Tuning an antibody Fv against HypA

The starting design is an antibody Fv set against a mostly helical face of the hydrogenase maturation factor HypA from Candidatus Verstraetearchaeota. Nothing here is measured: every structure and every effect on binding comes from a model.

Target: MHELSLAASVMDFLEGLSREQGFKKIEAVYIEIGGMTHIDPAQFRFSLKLVSQGTLAEGCKIYIKRKDPVLRCSSCGKEIKINLKDLGSMPLSFKCQYCGGELRVEKGRELLLKRVRGTRK

Starting design: VH: EVKLVESGGGLVQPGGSLRLSCATSGFVFFVYPFAWVRQPPGKALEWLAFINDVDNGFTTDYSASVKGRFTISRDNSQSILYLQMNTLRAEDSATYYCARINYVTSGLAYWGQGTLVTVSA VL: QVLMTQTPLSLPVSLGDQASISCRSSQSLVDSGGINYLEWYLQKPGQSPKLLIYKASNRFSGVPDRFSGSGSGTDFTLKISRVEAEDLGVYYCFQSFERPDTFGGGTKLEIK

Structure prediction before any mutation:
């Protein structure tokens, strides 16, 4: 189950951040999930709640925002934005509508911890 | 607070067996990998054994120096890591440490205080 | 197995000096994404080792900025810009690129 180790990675990062910032407790985390990550936000939220048990982040609020992917043509350099609603209907290969070149994923392959709110020691 | 505490060290005769325990708290045990590391008196650190997390099926790896004689295992319900040491030799005399692997660093971020094993005739 | 060679074995210093410790691996520690799986640990007398540097150049949280790591592939360096009394002890490099993981032989940082 990939989401558990990913949630553990977020917890490891929060442990380090709390050491640097002097947090006694984490009250909220703000997470951005790219549309090309194949991460289910509901499953990730559950996993993070589970992994945070017994830690300074137990019971924290978890805010998740999905991000539309951004593609770029390797040949002509044009930027193609993809609405998340359209991802399930996309063909297996992506071709640039302007020049026929291959598209590469520029944004949307990442999970980012954007903001952390906590109380200090 | 992440905490690891080794126990079970002591005096044992060559050819004997000993089981070390590493009690853990402050985090969700089964989502993390662990390692055992030893240090003979006055000598360098030596990595011995590794056990993986739930996402990777709790697979294990060993250094050549202990493979076939030592067994790393975990009790996920009690949050305890073990090292079973069989066919002990004088050169196995050392302080034994358990450590939790950190997903951000890929390294040994949290260590116990160690337990001393002395193998003597 | 990956052999890790540290130099020097002993490094006598005066407080306030710069210190430099070298680590060489028998094979490359860089993955396809450019990440070097090389760490530095400090073990003070009577204590468990503590992580200082990970992925060759990143300080672990809480580590003072007088510690810096550099290098890539097979050659790595740890530098201490101004040695303080609390920095004395034995420094180990460590690779987590390929199991079995391996430590270097250690470098003792001690007062002249």
């Amino acid at each position: 189950m990939h989401e558990l180790s990913l949630a553990a990675s977020v917890m490891d990062f929060l442990e380090g951040l709390s050491r640097e910032q002097g947090f006694k407790k984490i009250e909220a985390v703000y997470i951005e999930i790219g549309g090309m990550t194949h991460i289910d936000p509901a499953q990730f939220r559950f996993s993070l709640k589970l992994v945070s048990q017994g830690t300074l982040a137990e019971g924290c609020k978890i805010y998740i925002k999905r991000k539309d992917p951004v593609l770029r043509c390797s040949s002509c350099g044009k930027e193609i934005k993809i609405n998340l609603k359209d991802l399930g209907s996309m063909p297996l290969s992506f071709k640039c509508q302007y020049c026929g070149g291959e598209l590469r994923v520029e944004k949307g392959r990442e999970l980012l911890l954007k903001r952390v709110r906590g109380t200090r020691k | 607070e992440v905490k690891l505490v080794e126990s079970g060290g002591g005096l044992v005769q060559p050819g004997g067996s000993l089981r070390l325990s590493c009690a853990t708290s402050g985090f969700v045990f089964f989502v993390y990998p662990f390692a055992w590391v030893r240090q003979p008196p006055g000598k360098a650190l030596e990595w011995l054994a590794f056990i993986n997390d739930v996402d990777n099926g709790f697979t294990t790896d060993y250094s050549a120096s202990v493979k076939g004689r030592f067994t790393i295992s975990r009790d996920n319900s009690q949050s305890i890591l073990y090292l079973q040491m069989n066919t002990l030799r004088a050169e196995d005399s050392a302080t034994y440490y358990c450590a939790r692997i950190n997903y951000v660093t890929s390294g040994l971020a949290y260590w116990g205080q160690g337990t001393l094993v002395t193998v003597s005739a | 197995q990956v052999l890790m060679t540290q130099t020097p074995l002993s490094l006598p210093v005066s407080l306030g000096d710069q210190a430099s410790i070298s680590c060489r691996s028998s094979q490359s520690l860089v993955d396809s994404g450019g990440i070097n799986y090389l760490e530095w640990y400090l073990q003070k007398p009577g204590q468990s080792p503590k992580l200082l540097i990970y992925k060759a150049s990143n300080r672990f949280s809480g580590v003072p900025d007088r510690f810096s790591g550099s290098g890539s592939g097979t050659d790595f360096t740890l530098k201490i810009s101004r040695v303080e009394a609390e920095d004395l002890g034995v420094y180990y490099c460590f690779q987590s690129f390929e199991r079995p993981d391996t430590f270097g032989g250690g470098t003792k940082l001690e007062i002249k």

Numbering is sequential along each chain, not by an antibody scheme. The heavy chain does most of the work. In CDR-H1, V28 and V31 cover target V51, with V31 also reaching L4 and A8, while Y32 hydrogen bonds to target D12 and the A8 backbone. CDR-H2 places D55 at the target's N-terminus. In CDR-H3, R100 forms salt bridges with target D12 and E15, N102, Y103 and V104 lie along the helix from S5 to F13, and Y110 hydrogen bonds to E15 and R19. Light-chain F60 and S61, in CDR-L2, sit by target R19. This design is the first baseline.

The first candidate is heavy-chain G26I/V28D/D55L/V104T. G26 grazes target G54 and T55, V28 rests on V51, D55 hydrogen bonds to M1 and S5, and V104 lies against D12 and F13. With these substitutions, predicted binding comes out far weaker than the baseline's. No reliable pose emerges. Putting a charge beside the nonpolar target V51 while removing the N-terminal hydrogen bonds may be costly.

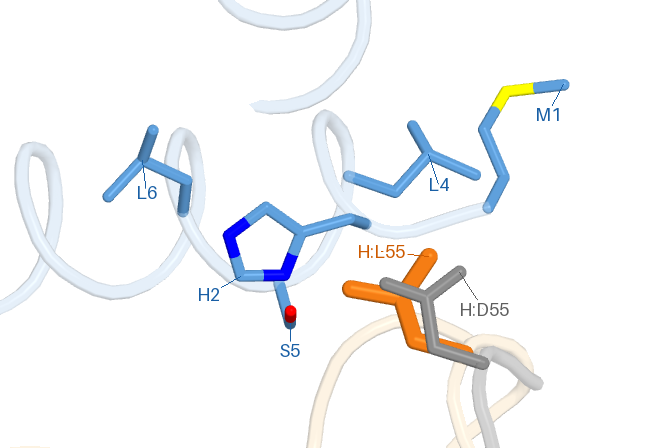
Heavy-chain D55L near target M1, L4 and S5, overlaid on the earlier pose, with the old side chain gray, the new one orange and target residues blue. Only one of the repeated predictions is pictured each time, with dashes for its possible hydrogen bonds; the discussion ignores those that don't recur across predictions.

Next comes heavy-chain G26Y/V31S/N102H with light-chain F60Y. G26 borders the target's G54 loop, V31 covers L4, A8 and V51, N102 touches D12, and F60 leans on R19. This variant is predicted to be a much weaker binder. The model cannot place it with confidence. Serine is smaller and more polar than valine, so it plausibly covers the target's hydrophobic patch poorly.

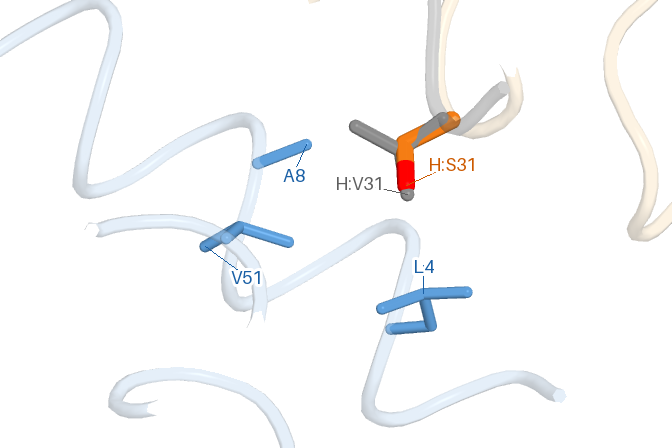
Heavy-chain V31S beside target L4, A8 and V51.

Heavy-chain G26I/Y32W/Y103P/V104I again alters the loop-edge glycine, along with Y32 at target A8 and D12, Y103 along S5 to S9, and V104 at F13. Here is what the set does in the model: it lowers affinity sharply. The pose is unresolved. Proline lacks a backbone NH and restricts loop shape, so it could disrupt the backbone hydrogen bond from position 103 to target D12.

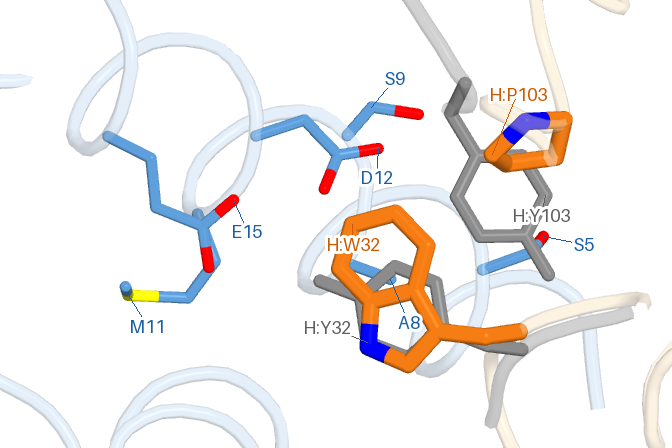
Heavy-chain Y32W and Y103P near target A8, S9 and D12, overlaid on the earlier pose.

Heavy-chain G26S/F30W/Y32F comes with light-chain S61D. G26 and F30 are peripheral, F30 brushing target L4 and L50. Y32 bonds to D12, and S61 bonds to R19 while touching G16 and E20. In predicted binding, this is a large step backward, with no dependable structure. Phenylalanine lacks tyrosine's hydrogen-bonding hydroxyl, and the new aspartate might be repelled by target E20.

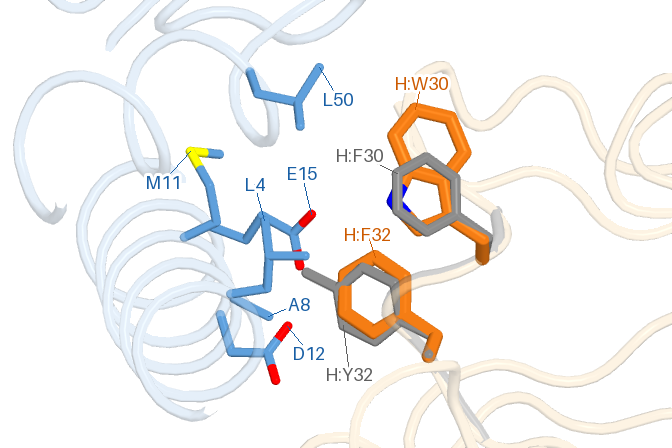
Heavy-chain Y32F and F30W near target L4, A8, D12 and L50, overlaid on the earlier pose.

In heavy-chain G26A/D53N/D55G/Y110F, G26 and D53 start with only glancing contact, D53 at target S5. D55 holds the N-terminus, and Y110 bonds to E15 and R19. The variant's modelled engagement likely fades a great deal. Its placement is uncertain, but stripping hydrogen-bonding groups from both ends of the site is a reasonable suspect.

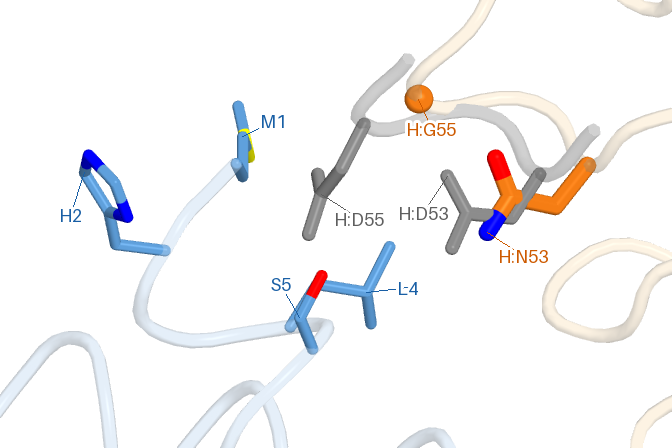
Heavy-chain D55G and D53N by target M1, H2, L4 and S5.

The next candidate joins heavy-chain Y32R/N102S/A109V to light-chain F60D. Y32 and N102 both meet target D12, A109 has no stable contact, and F60 lies against R19. With these changes, predicted binding comes out stronger. R32 keeps the hydrogen bond to the A8 backbone and forms a salt bridge with D12, to which S102 also hydrogen bonds. Light-chain D60 pairs with R19, and heavy-chain V109 just reaches it. Light-chain S61 loses its bond to R19, and heavy-chain Y103 slips off S5. Matching the target's charges probably outweighs those losses, though no substitution is tested alone. All four carry forward into the new baseline.

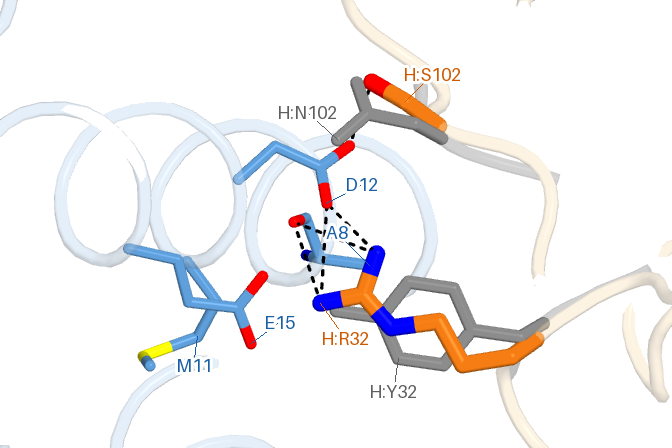
Heavy-chain Y32R and N102S with target A8, M11, D12 and E15.

Heavy-chain D55E/Y103N/V104A is combined with light-chain S61T. D55 bonds to target M1 and S5, Y103 covers A8 and S9, V104 meets D12 and F13, and S61 touches G16 and E20. This variant is predicted to bind about as well as the baseline, which stays. E55 lies against L4 and S5 and bonds to the S5 backbone. N103 loses S9, A104 picks it up, and T61 keeps only G16. Both CDR-H3 positions retain their backbone hydrogen bonds to D12, which may be why smaller side chains are tolerated.

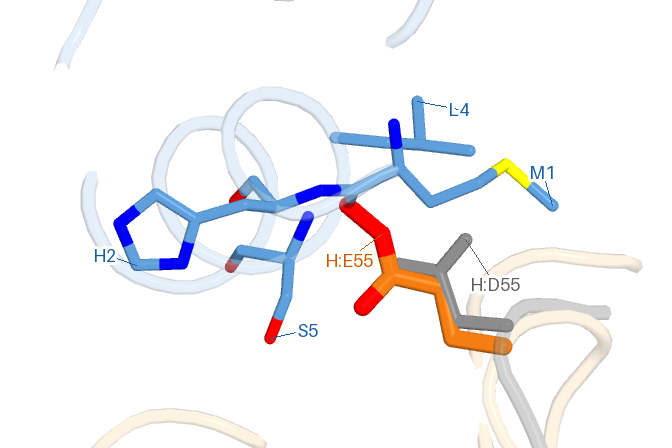
Heavy-chain D55E with target M1, H2, L4 and S5.

Heavy-chain V28Y/V31F/Y103I comes with light-chain D60Y. The valines share target V51, Y103 covers A8 and S9, and D60 pairs with R19. The computed effect is a steep drop in affinity, and no trustworthy pose forms. Tyrosine cannot replace the salt bridge, and aromatic rings at both valine positions may crowd the hydrophobic patch.

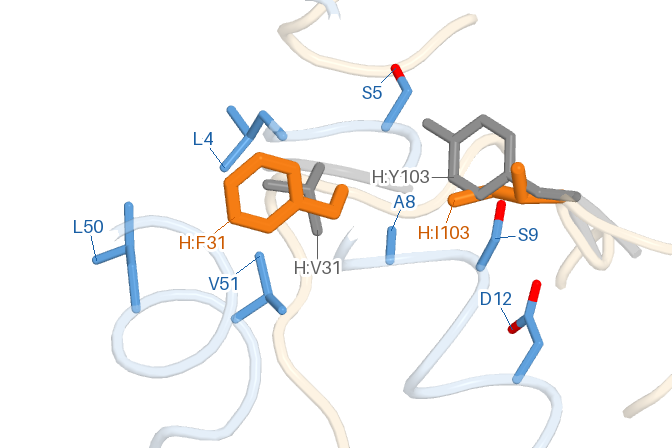
Heavy-chain Y103I and V31F near target L4, A8, S9 and V51, overlaid on the earlier pose.

Heavy-chain F27H/V28F/R32Y/D53H changes F27, which skims target Q53 to T55, V28 on V51 and Q53, R32 at A8 and D12, and D53 near S5. For predicted binding, this is a step backward. Both histidines remain marginal, and F28 trades Q53 for L50. Y32 touches A8 but does not regain the hydrogen bonds it makes in the starting design. Losing arginine's salt bridge and backbone bond is the likeliest cost.

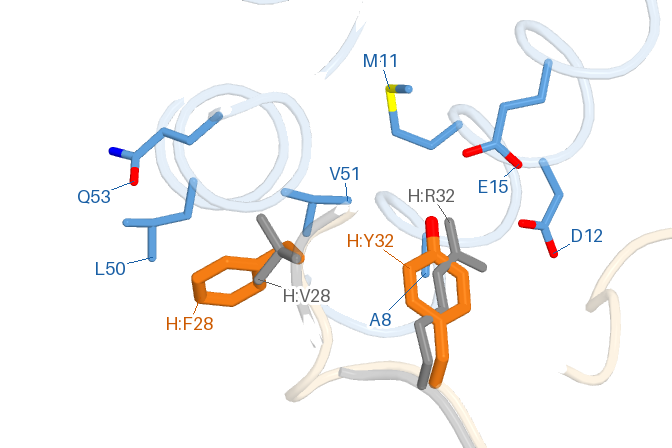
Heavy-chain R32Y and V28F with target A8, D12, L50, V51 and Q53.

In heavy-chain G26S/D53E/D55L/Y103W, the first two positions have little target contact, D55 bonds to M1 and S5, and Y103 covers A8 and S9. Engagement likely fades, according to the model. S26 stays peripheral and E53 makes no lasting contact. L55 rests on target M1, L4 and S5 without hydrogen bonding, W103 extends to S5, and heavy-chain Y110 loses its bond to E15. The added nonpolar contact apparently does not repay the lost hydrogen bonds.

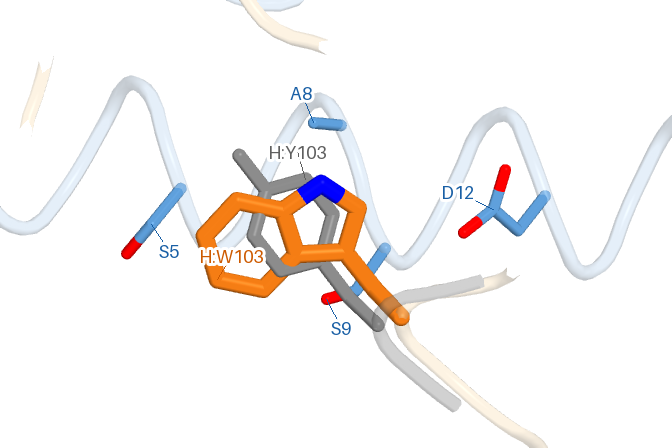
Heavy-chain Y103W with target S5, A8, S9 and D12.

Heavy-chain R32Y/D55N/R100Y/Y110F replaces both arginines that pair with target D12, the aspartate at the N-terminus, and the tyrosine bonded to E15 and R19. With this set, predicted binding comes out far weaker, and the complex has no well-defined pose. Target D12 and E15 are left without their positive partners, which probably matters most.

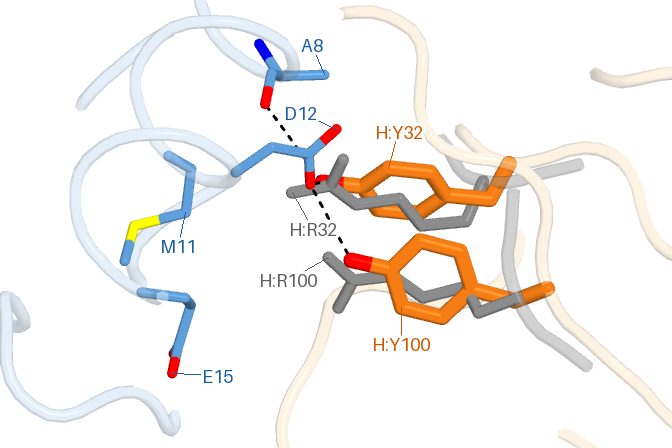
Heavy-chain R32Y and R100Y near target A8, D12 and E15.

Heavy-chain D55E/V104I is paired with light-chain S96D/D101Y. D55 bonds to target M1 and S5, V104 meets D12 and F13, and the two CDR-L3 residues make no persistent contact. This variant is a stronger binder in the prediction. E55 gives up M1 but lies along H2, L4 and S5, bonding to the L4 and S5 backbone and the S5 side chain. A carboxylate suits this spot, since the first turn of a helix exposes unpaired NH groups. I104 adds S9, and Y103 regains S5. The light-chain pair stays off the target, so contacts cannot explain any part it plays. Because D55E also appears in a neutral candidate and V104I in a much weaker one, the gain belongs to the combination. All four enter the baseline.

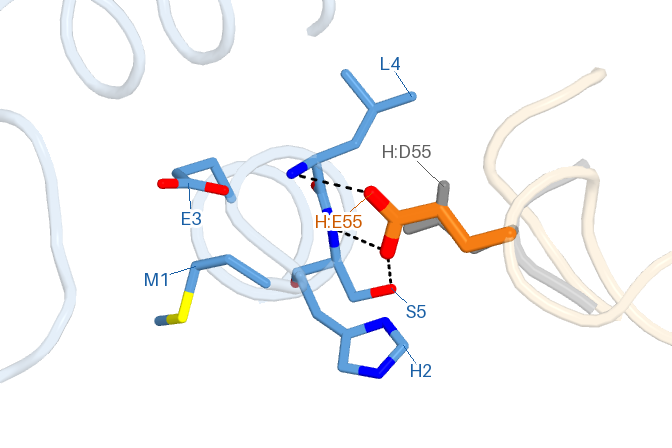
Heavy-chain D55E with target M1 through S5.

Heavy-chain R32V/Y103L/Y110K comes with light-chain D60L. R32 pairs with target D12, Y103 covers S5, A8 and S9, and Y110 and D60 both engage R19. Here is the modelled effect: affinity falls steeply. No convincing pose appears. The side chains that bridge to D12 and R19 turn nonpolar, and the new lysine could repel R19.

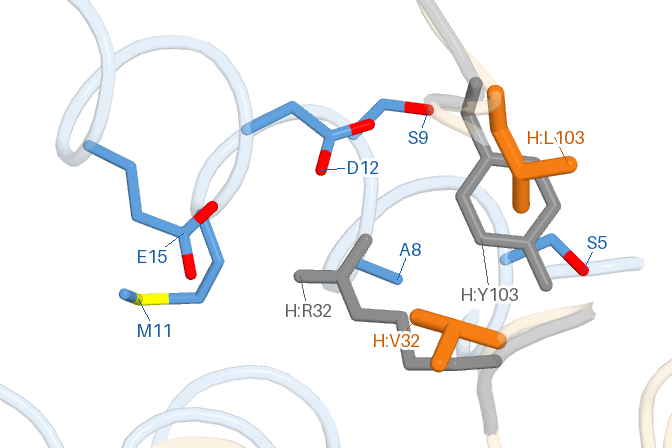
Heavy-chain Y103L and R32V near target S5, A8, S9 and D12, overlaid on the earlier pose.

In heavy-chain F30T/R32K/D53R/V109I, only R32 starts with firm contacts, to target A8 and D12. F30 brushes L4 and L50, V109 brushes R19, and D53 is off the target. In predicted binding, this is a major loss, and the pose is indeterminate. Lysine keeps the charge but may be unable to span D12 and the A8 backbone as arginine's broad guanidinium does. The other changes could also unsettle the loops.

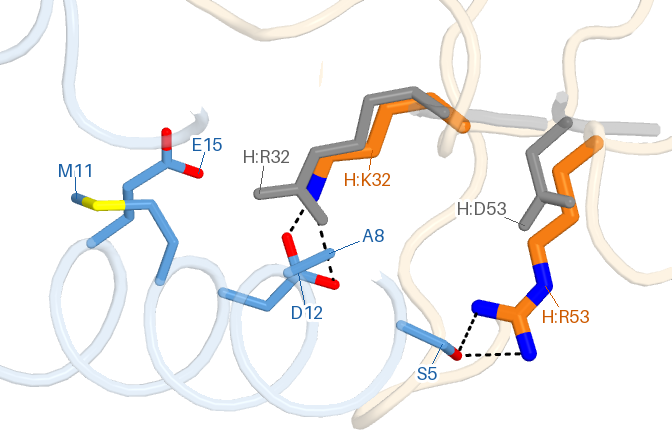
Heavy-chain R32K and D53R near target S5, A8 and D12.

Heavy-chain F27Y/V28Y/R32N/I104S alters F27 at the edge of the target's G54 loop, V28 on V51 and Q53, R32 at A8 and D12, and I104 on S9, D12 and F13. Predicted engagement likely fades markedly, with no secure placement. Asparagine is short and uncharged, so a lost salt bridge to D12 is again a plausible cause.

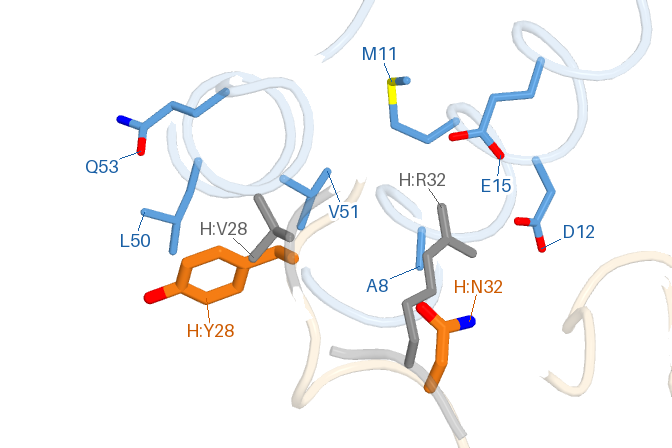
Heavy-chain V28Y and R32N near target A8, D12, V51 and Q53.

Heavy-chain E55D/R100K/S102D/Y103L changes E55 at the target's helix start, R100 between D12 and E15, S102 just beside D12, and Y103 on S5, A8 and S9. With these, computed binding comes out far weaker. D55 touches M1 and bonds to S5 but loses the backbone bonds. K100 pairs only with D12, D102 brings a like charge close to D12, and L103 trades S5 for contact with D12. Heavy-chain I104 loses its backbone bond to D12, and Y110 lets go of E15. Repulsion and a thinner polar network probably outweigh small gains elsewhere.

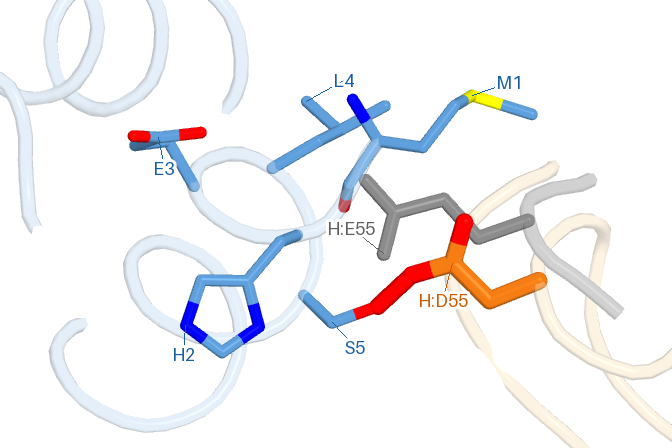
Heavy-chain E55D with target M1 through S5.

The best design overall carries heavy-chain Y32R/D55E/N102S/V104I/A109V and light-chain F60D/S96D/D101Y. It is predicted to bind better than the start, with moderate confidence in its interface.

Final design: VH: EVKLVESGGGLVQPGGSLRLSCATSGFVFFVRPFAWVRQPPGKALEWLAFINDVENGFTTDYSASVKGRFTISRDNSQSILYLQMNTLRAEDSATYYCARISYITSGLVYWGQGTLVTVSA VL: QVLMTQTPLSLPVSLGDQASISCRSSQSLVDSGGINYLEWYLQKPGQSPKLLIYKASNRDSGVPDRFSGSGSGTDFTLKISRVEAEDLGVYYCFQDFERPYTFGGGTKLEIK

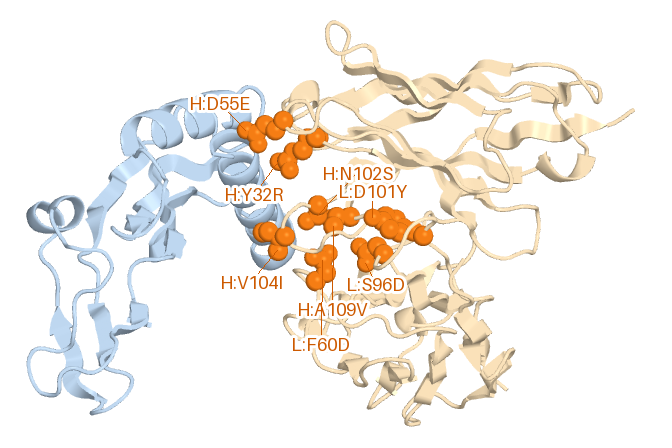
The final complex, with the target pale blue, the binder pale orange and side chains that differ from the start as orange spheres.

The predictions favor a binder that answers the charges along HypA's first helix, though every preference is inferred from grouped substitutions. Target D12 and E15 are central, met by arginines at heavy-chain 32 and 100 and by backbone hydrogen bonds from 103 and 104 to D12. Target R19 suits aspartate at light-chain 60 and tyrosine at heavy-chain 110, whose hydroxyl also serves E15. The helix start suits a carboxylate at heavy-chain 55, glutamate in the best design. Valines at heavy-chain 28 and 31 cover the L4 and V51 patch, while tyrosine at 103 and isoleucine at 104 lie along the helix, where smaller residues can also be tolerated.

The predictions argue against replacing either arginine, even with lysine, placing an acid at heavy-chain 102, or removing the hydrogen-bonding groups at heavy-chain 55 and 110. Bulky or polar replacements for the CDR-H1 valines, proline at heavy-chain 103, and any change to heavy-chain G26 appear only in candidates predicted to bind more weakly.